The target is a YhcG N-terminal domain-containing protein from Chitinophagaceae.

Target sequence: MNTTEVINIDKLVYSIQQTNQYFINQAQKQVNIALTLRNWLIGFYILEYEQNGEDRAVYGQRLYKEIAVKLKKSGVTSIRERHLYLCKDFYKTYPHMSLTTSVKSYLVDLQSVAFCGHCPQNQKVPNFKELRRAFRQLLISC

Starting binder sequence: DEEMDMIKQMAYEMMAKNKKNLSTDMVEEHLDLFGIDPEDFLKFLEEKIKNGEDSPDVRMAKKKVKAYIKELAQ

All structures and binding changes described here are computed predictions, not measurements.

## Design 1

What does D1S+M10K do to the starting binder, the first reference?

Prediction: Binding is far less likely, and the model cannot place the binder reliably. In the reference, Asp1 forms a salt bridge with target Lys29, and Met10 rests against target Phe90 and Tyr94. Serine removes the first charge, and lysine probably suits the aromatic patch poorly.

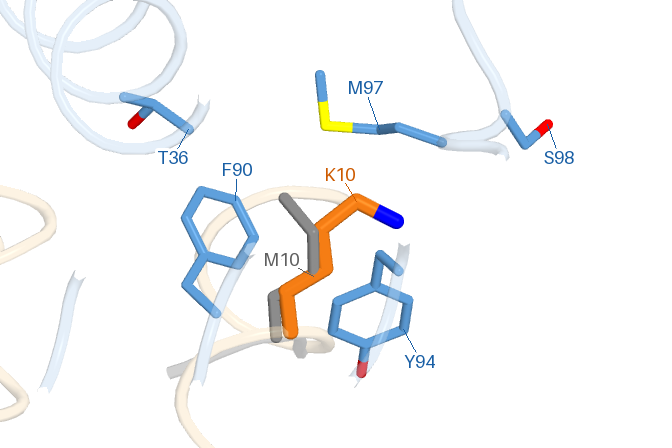
M10K, with the old side chain gray, the new one orange, and target residues including Phe90 and Tyr94 blue. Here and below, any dashes link polar atoms that lie close in one sampled model; the text counts only contacts that most of the models share.

## Design 2

How does D1E+E3D+E29R fare?

Prediction: Predicted affinity is essentially unchanged. Binder Asp3 trades the salt bridge to target Lys29 for hydrogen bonds to target Thr100 and Ser102, while Glu1 only grazes that lysine. Binder Arg29 brings a like charge near target Arg82, possibly offset by a new salt bridge from binder Asp25.

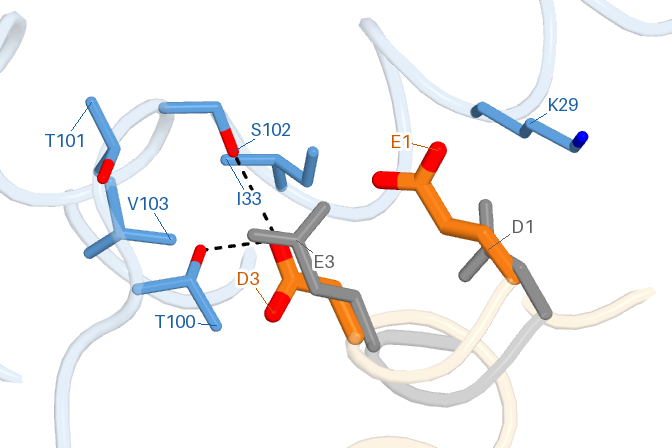
E3D and D1E near target Lys29, Thr100 and Ser102.

## Design 3

What happens with M4Y+M14V+L33R?

Prediction: The complex is predicted to be strongly destabilized, with no dependable binding position. The reference has Met4 against target Lys29 and Asn32, Met14 against target Asp89 and Phe90, and Leu33 against target Asn39 and Leu86. Three hydrophobic side chains change shape or charge together, so none can be singled out.

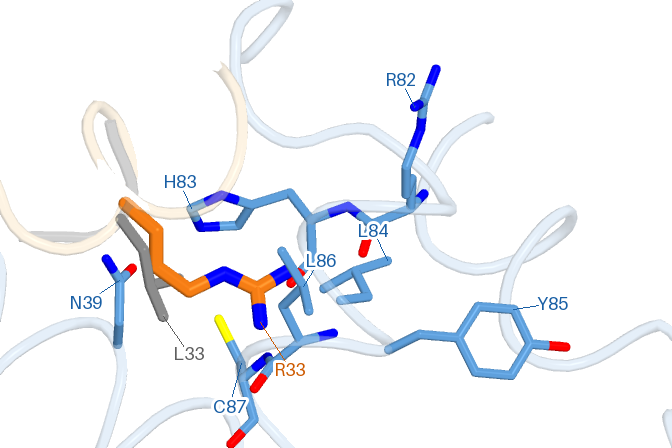
L33R laid onto the reference pose, near target Asn39, Arg82 and Leu86.

## Design 4

What about D32Y+L33P, in the second helix?

Prediction: By the model, binding is about as likely as before. Binder Pro33 keeps the backbone hydrogen bond to target Asn39 and leans on target His83 instead of Leu86, so a compact nonpolar ring seems tolerable. Binder Tyr32 merely brushes target Leu35.

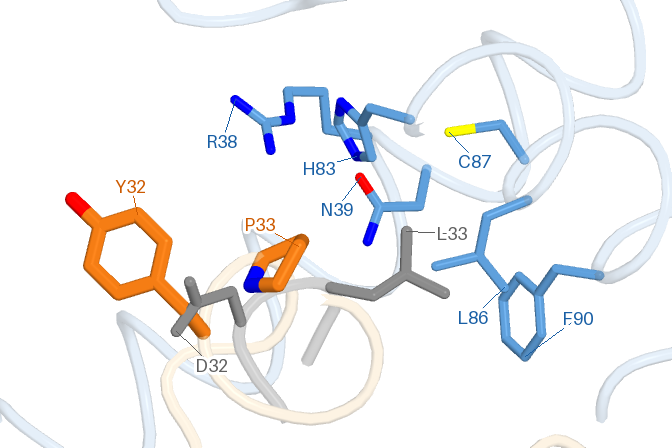
L33P and D32Y near target Asn39, His83 and Leu86.

## Design 5

Does M10F+K17M+E29D change binding?

Prediction: Predicted affinity holds steady. Binder Phe10 keeps the contacts with target Phe90 and Tyr94 and adds Thr36 and Met97, while binder Asp29 pairs with target Arg82. These gains may balance the loss of binder Lys17's salt bridge to target Asp89 and hydrogen bond to Thr93.

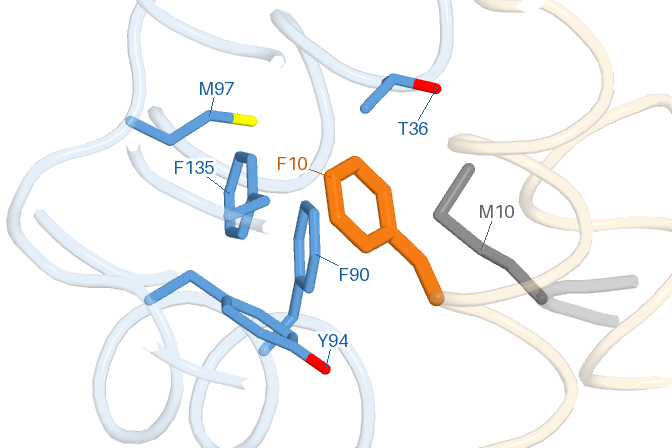
M10F among target Thr36, Phe90, Tyr94 and Met97.

## Design 6

What follows from E3R+D25S+F34S?

Prediction: Predicted affinity falls sharply, and the binder's placement becomes uncertain. Binder Arg3 reverses the charge that paired with target Lys29, and Ser34 removes the ring lying against target Thr36 and Phe90. Either could be costly, whereas the reference's Asp25 only skims target Arg82.

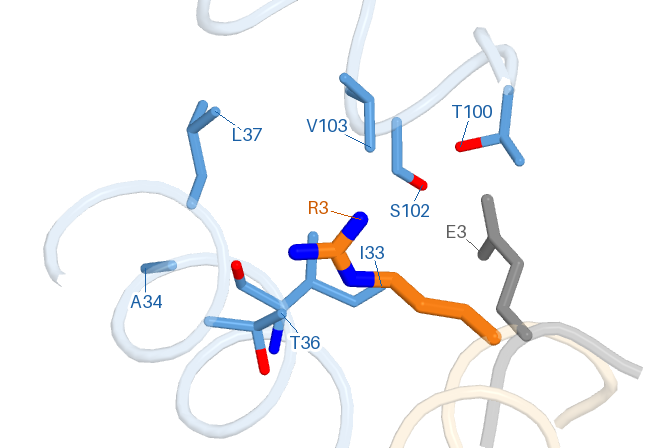
E3R laid onto the reference pose, near target Ile33 and Thr100.

## Design 7

How does the first helix take E3H+M14V+K17M?

Prediction: The model finds binding much less likely and settles on no clear arrangement. K17M is tolerated in design 5, so suspicion falls on losing the acid near target Lys29, or on short, branched valine replacing methionine against target Phe90.

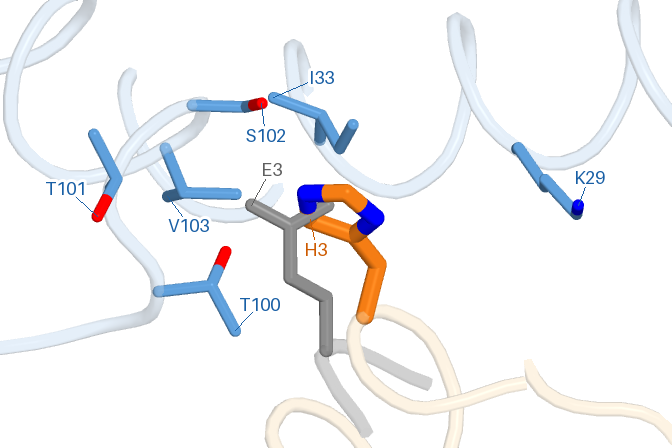
E3H near target Lys29, Ile33 and Thr100.

## Design 8

What is the effect of E29Q+F34D+I36V?

Prediction: These mutations are predicted to destabilize the complex greatly, leaving no trustworthy pose. Binder Asp34 puts a charge where phenylalanine met target Thr36 and Phe90, a plausible cause. Binder position 29 also loses its acid near target Arg82, while the reference's Ile36 has little contact to lose.

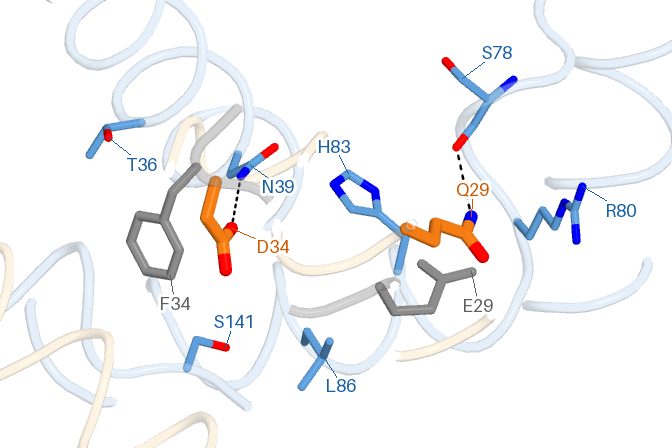
F34D and E29Q near target Thr36, Asn39, His83 and Leu86.

## Design 9

How do the tyrosines of K17Y+L33Y perform?

Prediction: Predicted affinity is much lower, and the binding geometry is unresolved. Binder Tyr17 cannot form lysine's salt bridge to target Asp89, although design 5 manages without it. Binder Tyr33 may be too bulky for leucine's place beside target Asn39 and Leu86.

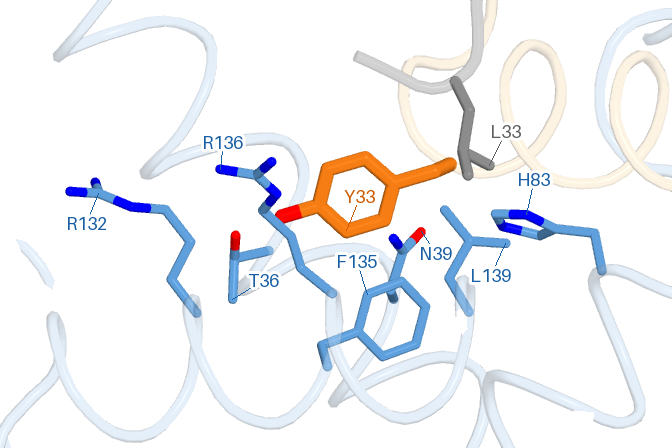
L33Y with target Thr36, Asn39, His83 and Phe135.

## Design 10

Where does I7D+M10A+L33V leave the binder?

Prediction: It is far less likely to bind, by the model, which finds no reliable fit. Binder Asp7 replaces a hydrophobic contact with target Asn32 and Ile33 by a charge. Ala10 and Val33 shrink side chains facing target Phe90 and Leu86, respectively, so lost packing is a likely explanation.

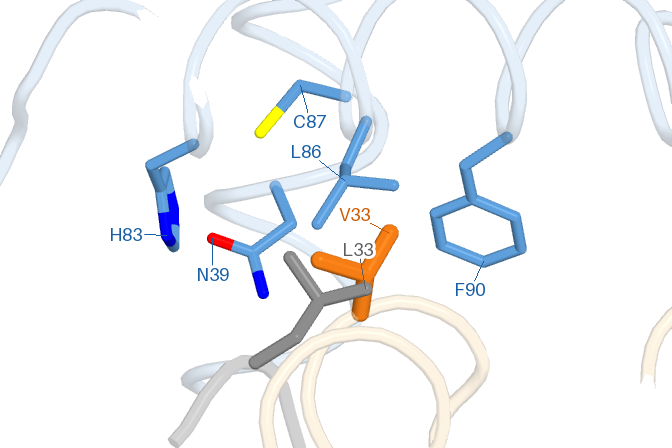
L33V near target Asn39, Leu86 and Phe90.

## Design 11

What comes of E3D+Q9N?

Prediction: Predicted affinity is higher, and this design becomes the reference. Binder Asp3 gives up the salt bridge to target Lys29 and hydrogen-bonds to target Thr100, including its backbone. Binder Asn9, like glutamine, hardly reaches target Tyr94. The shorter acid may suit the Thr100 loop, but design 2 also carries it without a net gain.

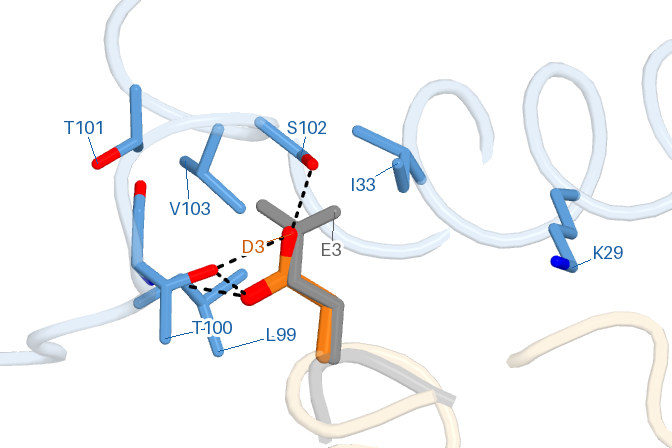
E3D beside target Leu99, Thr100 and Thr101.

## Design 12

Do the loop mutations S23N+I36L matter?

Prediction: They are predicted to stabilize the complex, and the new reference carries them along with E3D+Q9N. Binder position 23 makes no lasting target contact before or after, and position 36 still only grazes target Asn32. The contacts do not explain the gain.

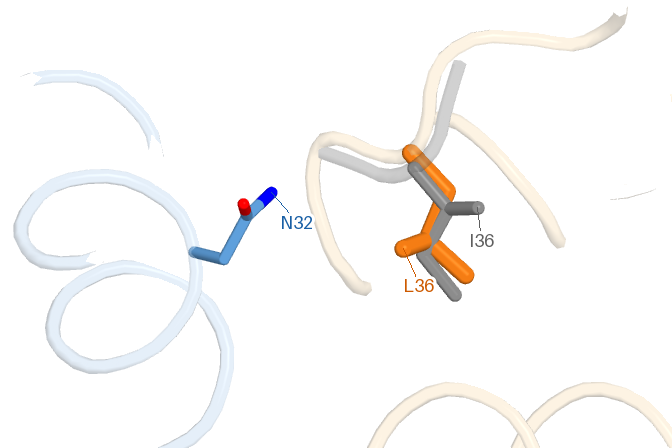
I36L near target Asn32.

## Design 13

What does M14N+L33A do?

Prediction: Predicted affinity drops steeply. Binder Asn14 hydrogen-bonds to the backbone of target Leu86 but loses methionine's contacts with Asp89 and Phe90. Binder Ala33 keeps the backbone bond to target Asn39 but no longer reaches Cys87 or Phe90. The binder's Lys17 and Asn18 also release target Asp89. Uncovering Phe90 probably contributes to the drop.

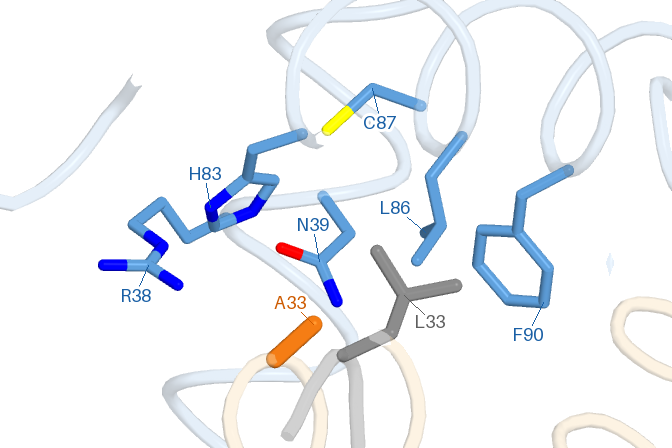
L33A near target His83, Leu86, Cys87 and Phe90.

## Design 14

And E13R+L33A?

Prediction: Binding is less likely, by the model. Binder Arg13 loses glutamate's hydrogen bond to target Tyr94, and Ala33 again falls short of target Cys87 and Phe90. The milder decline than in design 13 suggests that binder Met14 matters, though the mutation at position 13 clouds the comparison.

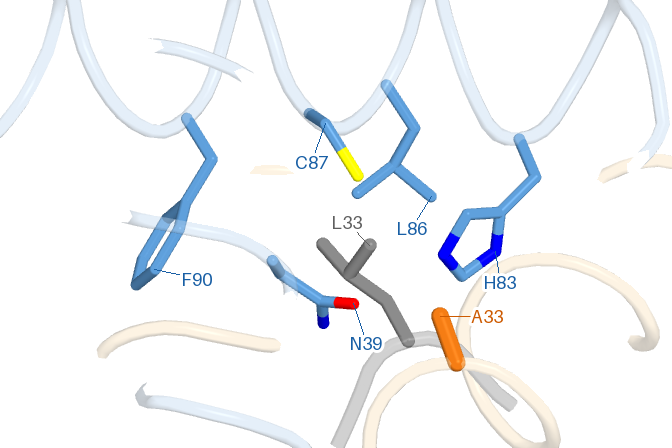
L33A with target Asn39, Leu86, Cys87 and Phe90.

## Design 15

How does M4I+E13Q+D25N compare with the reference?

Prediction: The complex is predicted to be about equally stable. Binder Ile4 takes over methionine's contacts with target Lys29 and Asn32. Binder Gln13 loses the hydrogen bond to target Tyr94, and Asn25 the salt bridge to target Arg82, so both bonds appear dispensable.

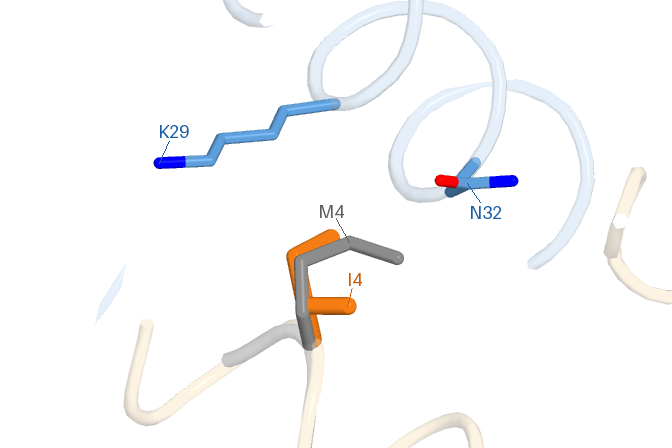
M4I against target Lys29 and Asn32.

## Design 16

What results from I7V+E29Q+F34Y?

Prediction: Predicted affinity is lower. Binder Val7 keeps target Ile33 but loses Asn32 and Thr36, while Gln29 forfeits salt bridges to target Arg80 and Arg82. Binder Tyr34 preserves phenylalanine's contacts, though the binder's Leu33 slips off target Phe90. Thinner packing and lost charge pairing may both contribute.

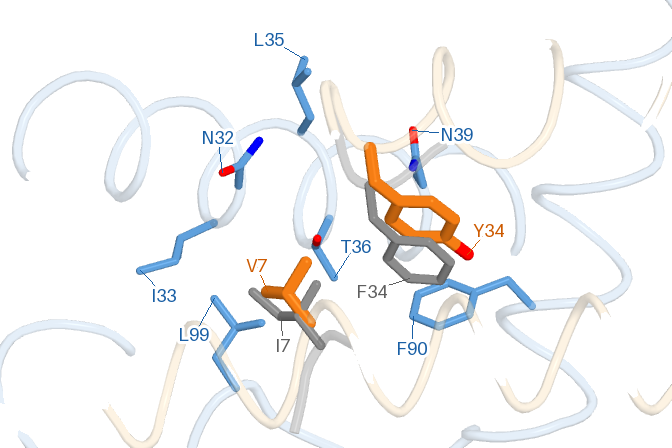
F34Y and I7V near target Asn32, Ile33, Thr36 and Phe90.

## Design 17

What happens with E2R+K8G+E13V?

Prediction: The binder is more likely to bind, by the model, and becomes the reference. Its Val13 rests against target Tyr94 without glutamate's hydrogen bond, and its Met14 gains target Thr93, while Lys17 and Asn18 lose their bonds to target Asp89. Binder positions 2 and 8 make no steady target contact either way. A nonpolar neighbor may suit Tyr94, but no design tests E13V alone.

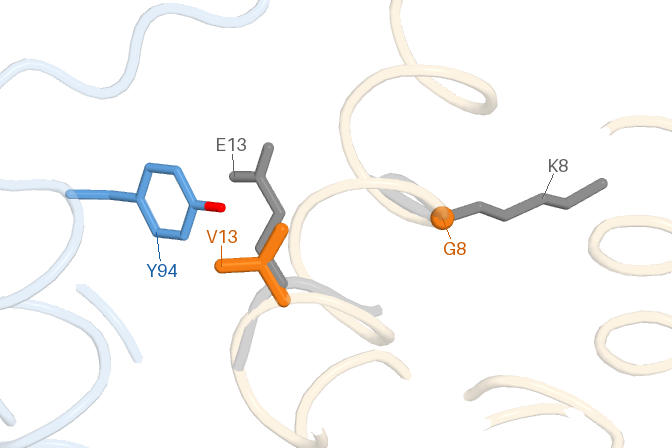
E13V and K8G, with target Tyr94.

## What the target wants

The best overall is design 17, carrying E2R+E3D+K8G+Q9N+E13V+S23N+I36L. Its predicted affinity is far higher than the starting binder's, and its interface is modelled with confidence.

Final sequence: DRDMDMIGNMAYVMMAKNKKNLNTDMVEEHLDLFGLDPEDFLKFLEEKIKNGEDSPDVRMAKKKVKAYIKELAQ

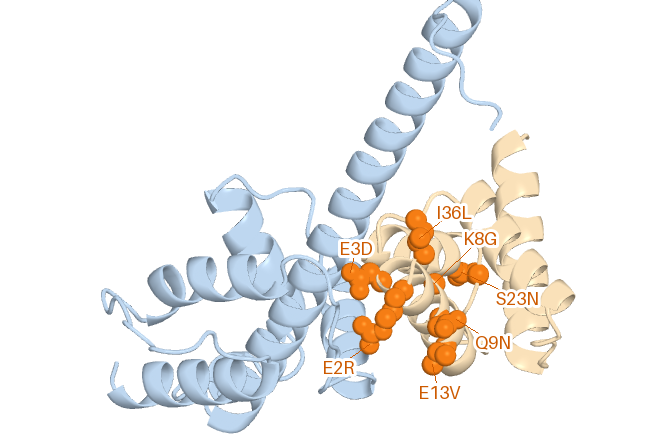
The final complex, with the target pale blue, the binder pale orange, and side chains that differ from the start as orange spheres.

The predictions favor hydrophobic coverage of target Phe90 from both binder helices: methionine or phenylalanine at position 10, methionine at 14, leucine at 33 and phenylalanine at 34. Proline at 33 is tolerated in one combination. Binder Ile7 extends the coverage to target Ile33 and Thr36, with methionine or isoleucine at 4 alongside and Val13 against target Tyr94.

Around this core, they favor an acid at binder position 3, with aspartate bonding to the target's Thr100 loop. Backbone hydrogen bonds link binder residues 33 to 35 with target Asn39, Asn32 and Gln28. The salt bridges from binder Lys17 and Asp25 appear optional.

The predictions disfavor designs with charged or smaller side chains at binder positions 7, 10, 14 and 34, with alanine, valine, arginine or tyrosine at 33, or without the acid at 3. Because every design combines mutations, these preferences are inferred from patterns across designs.